Researcher: The target is acyl-CoA synthetase from Acetobacter, possibly a single domain of it: MPHLFRTLGLFCATITATPALAQDTPPATSAQMYTGSMAGGQGTLKLVQTGDETFAEVSVVGDTCAGSAEGAAARHGTTWVVTTDPEYNGQSCRITFRMGAHGVIGSEEQNCAPYHNGACAFTHAQLARTAQ

The starting antibody Fv, numbered sequentially along its heavy (H:) and light (L:) chains, is: VH: DVQLQESGPSLVKPSQTLSLTCSVTGDSVEIRYWSWIRKFPGNRLEYMGYVNILDQAYYNPSLKSRISITRDTSKNQYYLDLNSVTTEDTATYYCANLKKGYWGQGTLVTVSA VL: DIVLTQSPATLSVTPGNSVSLSCRASQSIGLRLHWYQQKSHESPRLLIKAANQLESGIPSRFSGSGSGTDFTLSINSVETEDFGMYFCQQTDLFTSTFGGGTKLEIK

Computed backbone of the complex, before any changes:
Amino acid sequence: MPHLFRTLGLFCATITATPALAQDTPPATSAQMYTGSMAGGQGTLKLVQTGDETFAEVSVVGDTCAGSAEGAAARHGTTWVVTTDPEYNGQSCRITFRMGAHGVIGSEEQNCAPYHNGACAFTHAQLARTAQ
Amino acid sequence: DVQLQESGPSLVKPSQTLSLTCSVTGDSVEIRYWSWIRKFPGNRLEYMGYVNILDQAYYNPSLKSRISITRDTSKNQYYLDLNSVTTEDTATYYCANLKKGYWGQGTLVTVSA
Amino acid sequence: DIVLTQSPATLSVTPGNSVSLSCRASQSIGLRLHWYQQKSHESPRLLIKAANQLESGIPSRFSGSGSGTDFTLSINSVETEDFGMYFCQQTDLFTSTFGGGTKLEIK
């Protein structure tokens, strides 16, 4: 999105038009991935930040079970909270990841049963930051 | 507004690879699930698969190893490759984000000698 | 593999009457069932997500119900613009499938 240019005048207020050729600069994108264990299997958390927004995908894969959820991610102190759009019965699945120095050291969930099956859940995450 | 646009050939010969591109504007390919769906003559829909934000692709078992769905986040595009096509692969192909309800307008691909 | 069976294959109705369309899953899918409408020469349009949640912009004469294996799309007082194909879709964790569709046509 182009920004409007302002001209500052000490003795005259002048409104200047933004040039039609203003540069097109996309927001910076960064990503972090954490892998390890969650309840029932191998867990993964990917956080993608574009501008001021962060989006996450959470997955768990076990021998006979699985889970996957995606949503907006927000940082609150030492936690990341992933919240899905309201889907099942108008409710959001909410996953809270506790962060330590080297990755995720725990997690809890609320209203996430529709997003996993069997013994898999997004709880008890122990995930290390991976290269990439 | 979000727009999805399929592009690629409208005619492919049997045994060749069908390759389609979905170009996305107004949203980021990197942060969403992105699917391919096709509609056969006779109005049957088939979910072909999707790619997630972890670059993991999940495919309809009926398409087995013939299908590949990939993405290029720098171009904000994702792709379908369907190998070894036959006349039974003649269909209208849609790219979509099914969770948000975004669909392309579809592109008819005919497989014919 | 989860199979969705829609019935009837064709449903003929006089505008103003109400109809119900059935979708049955080969195994329990909870609420992970969605309904689409597709008119001739258009892309599919999401009507109902998560079995019973009406999408924004969809007329209130549409409603969804059911859970587990048996699901219903209801159209109260069918209007002429409602004629076309209706599909159910399940979203189980690694794959998704569509039902075979129900054609809603004028009687």
């Amino acid at each position: 999105m182009p920004h409007l240019f302002r001209t500052l005048g000490l003795f005259c207020a002048t409104i200047t038009a933004t040039p039609a050729l203003a540069q097109d600069t996309p927001p910076a994108t960064s990503a972090q991935m954490y892998t390890g264990s969650m309840a029932g299997g191998q867990g993964t958390l990917k956080l993608v930040q574009t501008g001021d927004e962060t989006f996450a995908e959470v997955s768990v894969v076990g021998d006979t079970c699985a889970g996957s959820a995606e949503g907006a991610a927000a940082r609150h102190g030492t936690t990341w909270v992933v919240t899905t759009d309201p889907e099942y019965n108008g409710q959001s699945c909410r996953i809270t990841f506790r962060m330590g120095a080297h990755g995720v050291i725990g997690s809890e969930e609320q209203n996430c049963a529709p997003y996993h099956n069997g013994a898999c859940a997004f709880t008890h995450a122990q995930l290390a930051r991976t290269a990439q | 507004d979000v727009q999805l646009q399929e592009s690629g050939p409208s005619l492919v010969k049997p045994s060749q690879t069908l390759s389609l591109t979905c170009s996305v504007t107004g949203d980021s390919v990197e942060i969403r699930y992105w699917s391919w769906i096709r509609k056969f003559p006779g109005n049957r829909l088939e979910y072909m698969g999707y790619v997630n934000i972890l670059d993991q692709a999940y495919y309809n078992p009926s398409l087995k190893s013939r299908i590949s769905i990939t993405r290029d986040t720098s171009k904000n595009q994702y792709y379908l490759d369907l190998n070894s096509v036959t006349t039974e692969d003649t269909a209208t192909y849609y790219c979509a984000n099914l969770k948000k309800g975004y669909w392309g307008q579809g592109t008819l691909v005919t497989v014919s000698a | 593999d989860i199979v969705l069976t829609q019935s009837p294959a064709t449903l003929s109705v006089t505008p103003g009457n109400s109809v119900s369309l059935s979708c049955r899953a080969s195994q329990s899918i909870g609420l992970r069932l969605h309904w689409y409408q597709q008119k001739s020469h258009e892309s599919p349009r999401l009507l109902i997500k998560a079995a019973n949640q009406l999408e924004s912009g969809i007329p209130s004469r549409f409603s969804g119900s059911g859970s587990g294996t048996d699901f219903t799309l209801s159209i109260n007082s069918v209007e002429t613009e409602d004629f076309g194909m209706y599909f159910c879709q399940q979203t189980d964790l690694f794959t998704s499938t569509f039902g075979g569709g129900t054609k809603l046509e004028i009687k």

All structures and outcomes here are computed predictions about the binding interface, not measurements.

What does H:Y33S/L:L93T do in the first round?

Modeller: H:Y33 hydrogen-bonds to the target's E57 and S68 and lies against E70, while L:L93 touches the target's A66 and N117. The pair is predicted to bind far worse, with no reliable pose. Both side chains shrink, but their effects cannot be separated. The starting design remains the template.

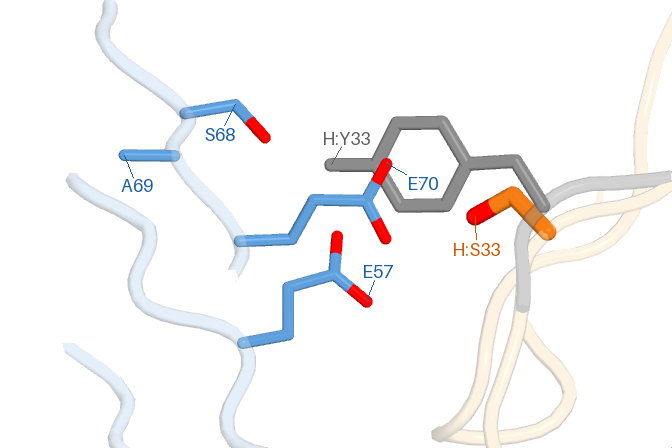
H:Y33S on the earlier pose near target E57, S68 and E70, with the old side chain gray, the new one orange and target residues blue. Throughout, dashed lines are the polar contacts of just the one model drawn; the discussion ignores those that don't recur across predictions.

Researcher: What about H:D27F/L:G30D?

Modeller: Neither residue has a lasting contact with the target. The pair is expected to enhance affinity and becomes the template. The new residues make no lasting contact either, but the pose shifts. H:R32 gains salt bridges to target E70 and D85, while H:K100 loses its bridge to D85. The benefit is probably indirect.

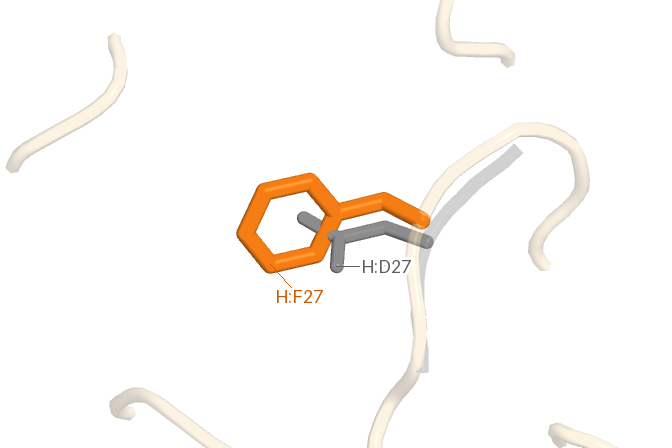
H:D27F, with no target residue close enough to draw.

Researcher: And H:L54I, in CDR-H2?

Modeller: H:L54 rests against the target's strand residues T44, K46 and E57. The replacement is computed to be unfavorable and is dropped. Isoleucine touches only target M33, and H:Y33 loses its hydrogen bond to E57. Branching next to the backbone may suit this surface poorly.

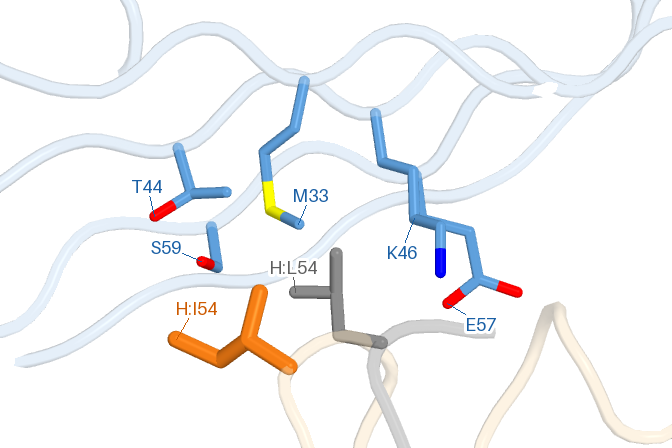
H:L54I with target M33, T44, K46 and E57.

Researcher: How does H:R32K fare?

Modeller: H:R32, in CDR-H1, touches target F55 and forms those salt bridges to E70 and D85. The variant is expected to be a weaker binder, so arginine stays. Lysine keeps the F55 contact but neither bridge, although H:K100 regains D85. Arginine's broader charged group probably spans the two acids better.

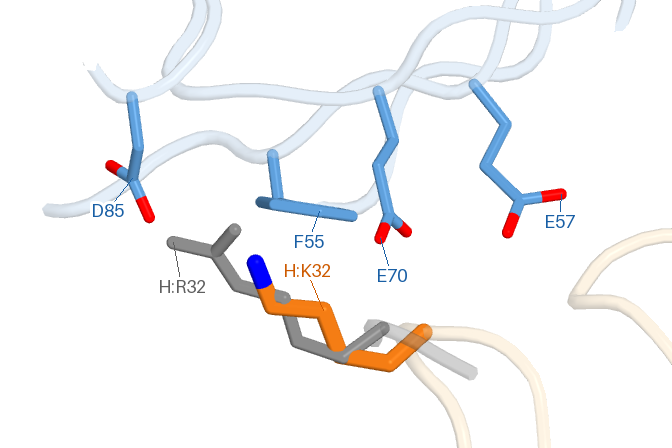
H:R32K with target F55, E70 and D85.

Researcher: What happens with L:F94L?

Modeller: L:F94, in CDR-L3, lies against target A66. Leucine is predicted to bind worse and is not kept. It makes no consistent contact, apparently lacking the ring's reach toward this strand.

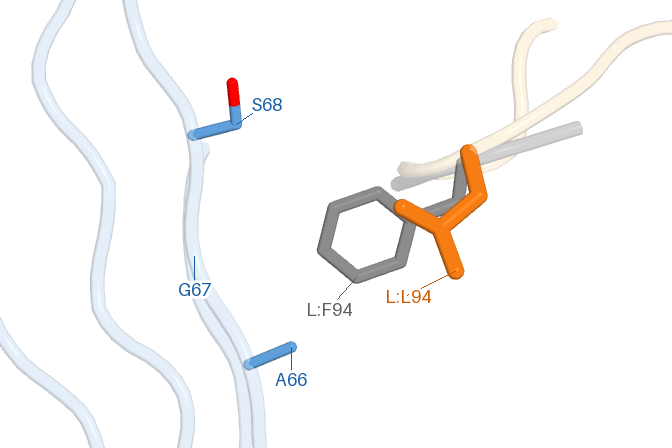
L:F94L with target A66, G67 and S68.

Researcher: Suppose H:Y33S is made alone.

Modeller: H:Y33 still hydrogen-bonds to target E57 and S68 and touches E70. The replacement is computed to be favorable and joins the template. Serine hydrogen-bonds to E70 through both side chain and backbone, and H:N52 now meets E57. A small hydroxyl residue seems to let the loop approach the acid closely. This casts suspicion on L:L93T in round one, though the template has changed since then.

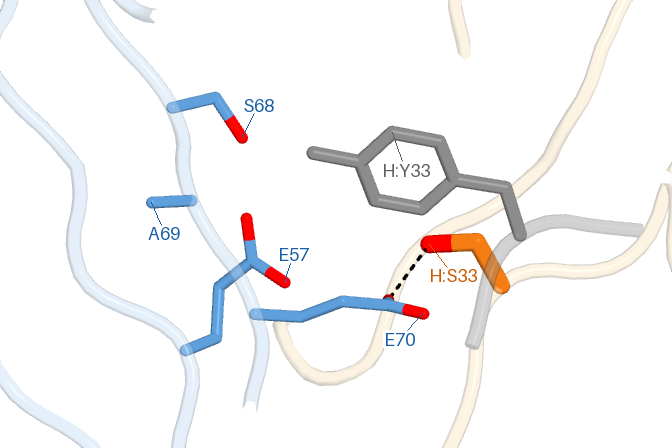
H:Y33S with target E57, S68 and E70.

Researcher: What comes of H:E30T/H:I53R?

Modeller: H:E30 hydrogen-bonds to target T29 and touches V48. H:I53 rests on target E57, with a backbone hydrogen bond to K46. Together the replacements are expected to reduce affinity sharply and are discarded. No dependable pose emerges. Arginine might crowd or repel K46, but the shorter threonine could also be responsible.

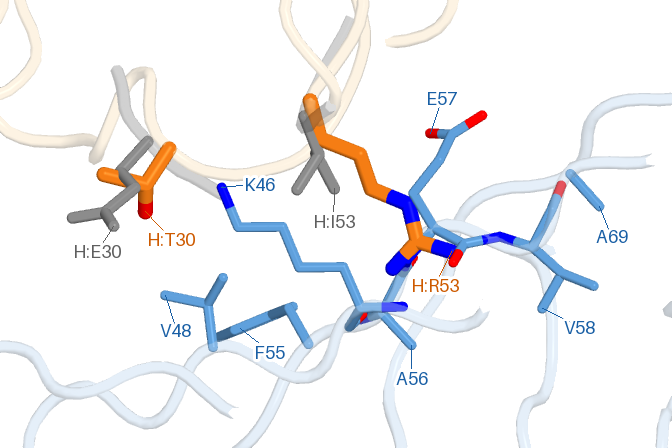
H:E30T/H:I53R on the earlier pose, with target K46, V48, F55 and E57.

Researcher: And the framework replacement L:K49G?

Modeller: L:K49 hydrogen-bonds to the backbone of target P86. The variant is predicted to bind better and becomes the template. Glycine gives up that bond and only grazes target Y88, so the contacts do not explain the gain.

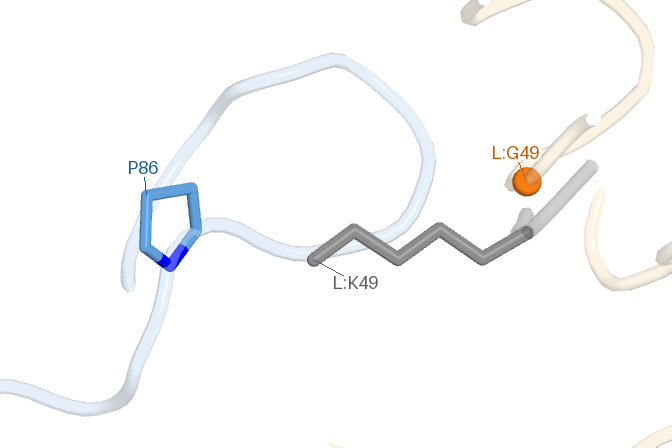
L:K49G with target P86.

Researcher: What about H:F27D/L:G49K/L:A50D/L:Q53T, which includes two reversions?

Modeller: H:F27 has no lasting contact. L:A50 lies against target Y88, which L:G49 and L:Q53 just brush. The combination is expected to be a stronger binder, and all four replacements carry forward.

L:K49 recovers its bond to P86, and L:D50 hydrogen-bonds to the backbone of Y88. H:D27 and L:T53 make no stable contact, and H:R32 leaves target F55. Two polar anchors on this loop's backbone plausibly help, but no single replacement can take the credit.

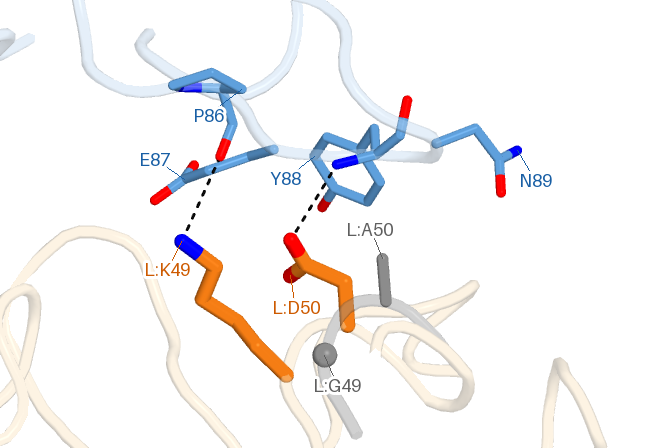
L:G49K and L:A50D with target P86, E87, Y88 and N89.

Researcher: How does H:N52S/L:R32K compare?

Modeller: H:N52 touches target E57, and L:R32 lies against target Y88. The pair is computed to be about neutral, so the template stands. Lysine keeps the Y88 contact. Serine hydrogen-bonds to E57, as do the backbones of H:I53 and H:L54. These extra bonds may only repay the cost of displacing water, or the two replacements may offset each other.

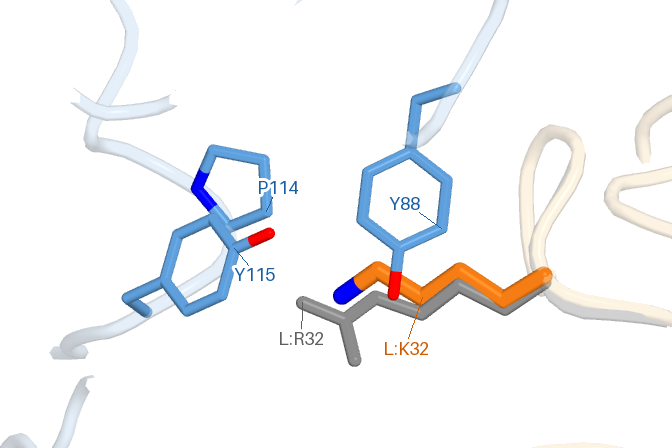
L:R32K with target Y88, P114 and Y115.

Researcher: What does L:D50Q/L:F94Y do?

Modeller: L:D50 holds the backbone of target Y88, and L:F94 now covers target A66, G67 and S68. The variant is predicted to bind much worse and is set aside. Its pose is too uncertain to assign contacts. Glutamine may be too long for the backbone bond, or tyrosine's hydroxyl may not fit against the strand.

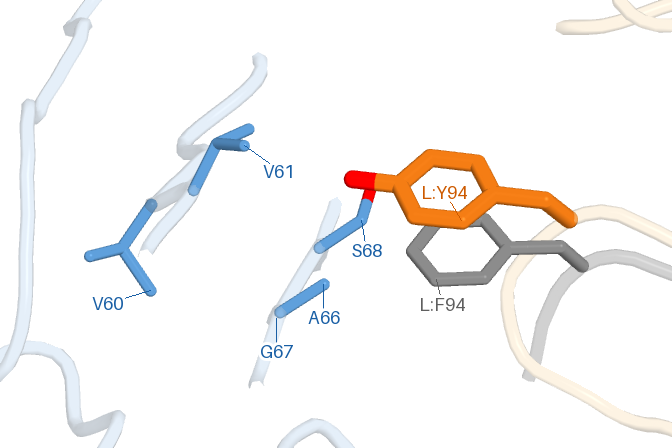
L:F94Y with target V61, A66, G67 and S68.

Researcher: And H:L54K?

Modeller: H:L54 still sits on target T44, K46 and E57. Lysine is computed to be strongly unfavorable, so leucine stays. The prediction finds no convincing pose. Although E57 offers an opposite charge, K46 offers a like one, and leucine's compact nonpolar shape probably fits better between them.

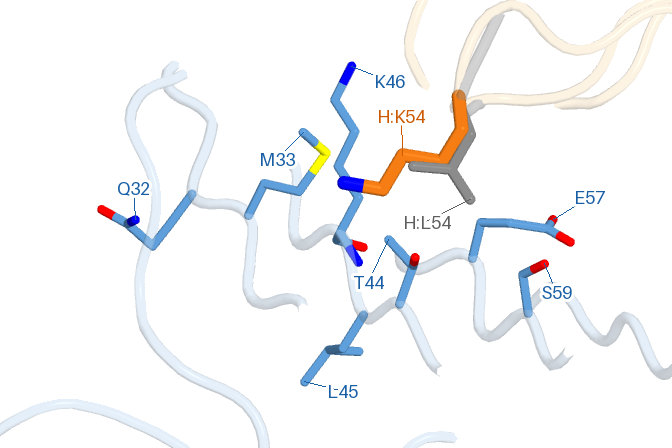
H:L54K on the earlier pose, with target T44, K46 and E57.

Researcher: What about L:L93R?

Modeller: L:L93 now nestles against Y115 and H116 in a short target helix. The replacement is expected to reduce affinity greatly and is rejected. No trustworthy pose results. A long, charged side chain may be hard to bury against these rings, which would also fit round one, where a polar residue occupied this position.

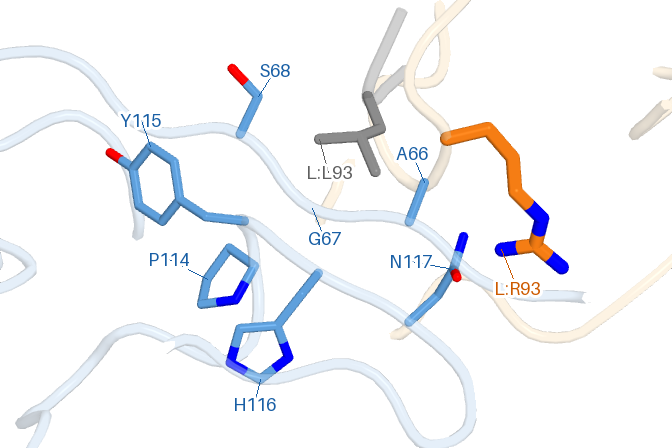
L:L93R on the earlier pose, with target Y115, H116 and N117.

Researcher: How does H:L54T fare?

Modeller: It removes the same leucine contacts with target T44, K46 and E57. The variant is expected to be a far weaker binder and is not kept. Threonine hydrogen-bonds to E57 and, through its backbone, to K46, and it also touches target V48 and A56. However, the pose shifts, the T44 contact disappears, and H:I53 loses its backbone bond to K46. Like isoleucine, threonine branches next to the backbone, and its new bonds apparently cannot compensate for a poorer fit.

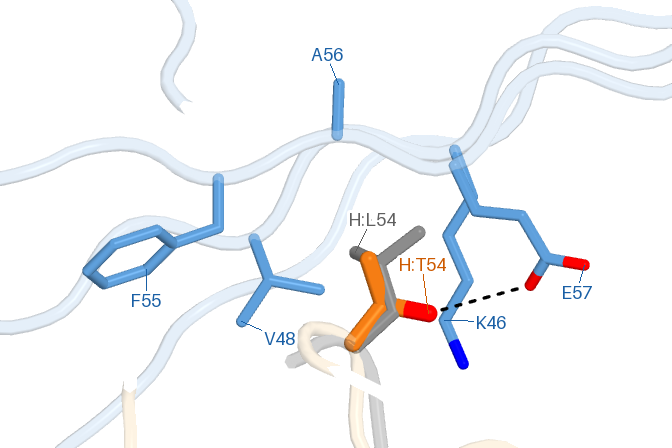
H:L54T with target K46, V48, A56 and E57, the old binder laid onto the new pose.

Researcher: Which design is best overall?

Modeller: The template from round nine, which is predicted to bind far better than the start and has a confidently modelled interface. It carries H:Y33S/L:G30D/L:A50D/L:Q53T: VH: DVQLQESGPSLVKPSQTLSLTCSVTGDSVEIRSWSWIRKFPGNRLEYMGYVNILDQAYYNPSLKSRISITRDTSKNQYYLDLNSVTTEDTATYYCANLKKGYWGQGTLVTVSA VL: DIVLTQSPATLSVTPGNSVSLSCRASQSIDLRLHWYQQKSHESPRLLIKDANTLESGIPSRFSGSGSGTDFTLSINSVETEDFGMYFCQQTDLFTSTFGGGTKLEIK

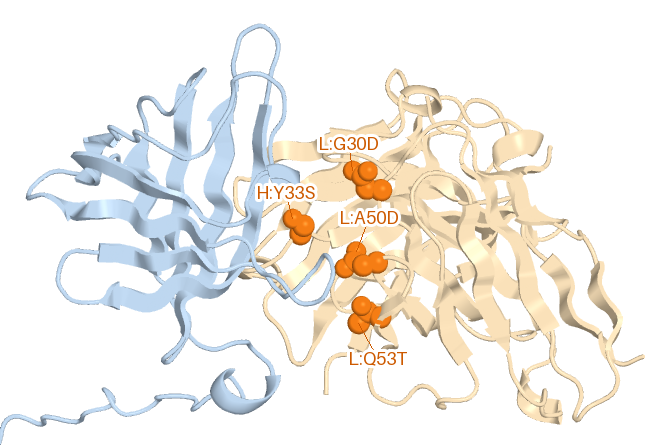
The final complex, with the target pale blue, the binder pale orange and side chains that differ from the start as orange spheres.

Researcher: What does this target want from a binder?

Modeller: On the target's strands, the predictions favor leucine at H:54 against T44, K46 and E57, and a small hydrogen-bonding serine at H:33 facing E70. Beside them, H:I53 bonds to K46 through its backbone, H:E30 bonds to T29, and H:I31 covers V48 and F55. Arginine is preferred to lysine at H:32, although its contacts vary between designs.

At the target's acidic loop, the best model pairs H:K99 with E87 and H:K100 with D85. L:K49 and L:D50 bond to the loop's backbone, though the lysine appears dispensable, while L:L31 and L:R32 lie against Y88. In CDR-L3, the predictions favor nonpolar side chains: leucine at L:93 against target Y115 and H116, and phenylalanine at L:94 over target A66 to S68.

They disfavor isoleucine, threonine or lysine at H:54, arginine at L:93 and leucine at L:94. H:E30T/H:I53R and L:D50Q/L:F94Y are disfavored as pairs. Added hydrogen bonds do not reliably improve predicted affinity, especially when they displace a well-fitting nonpolar side chain.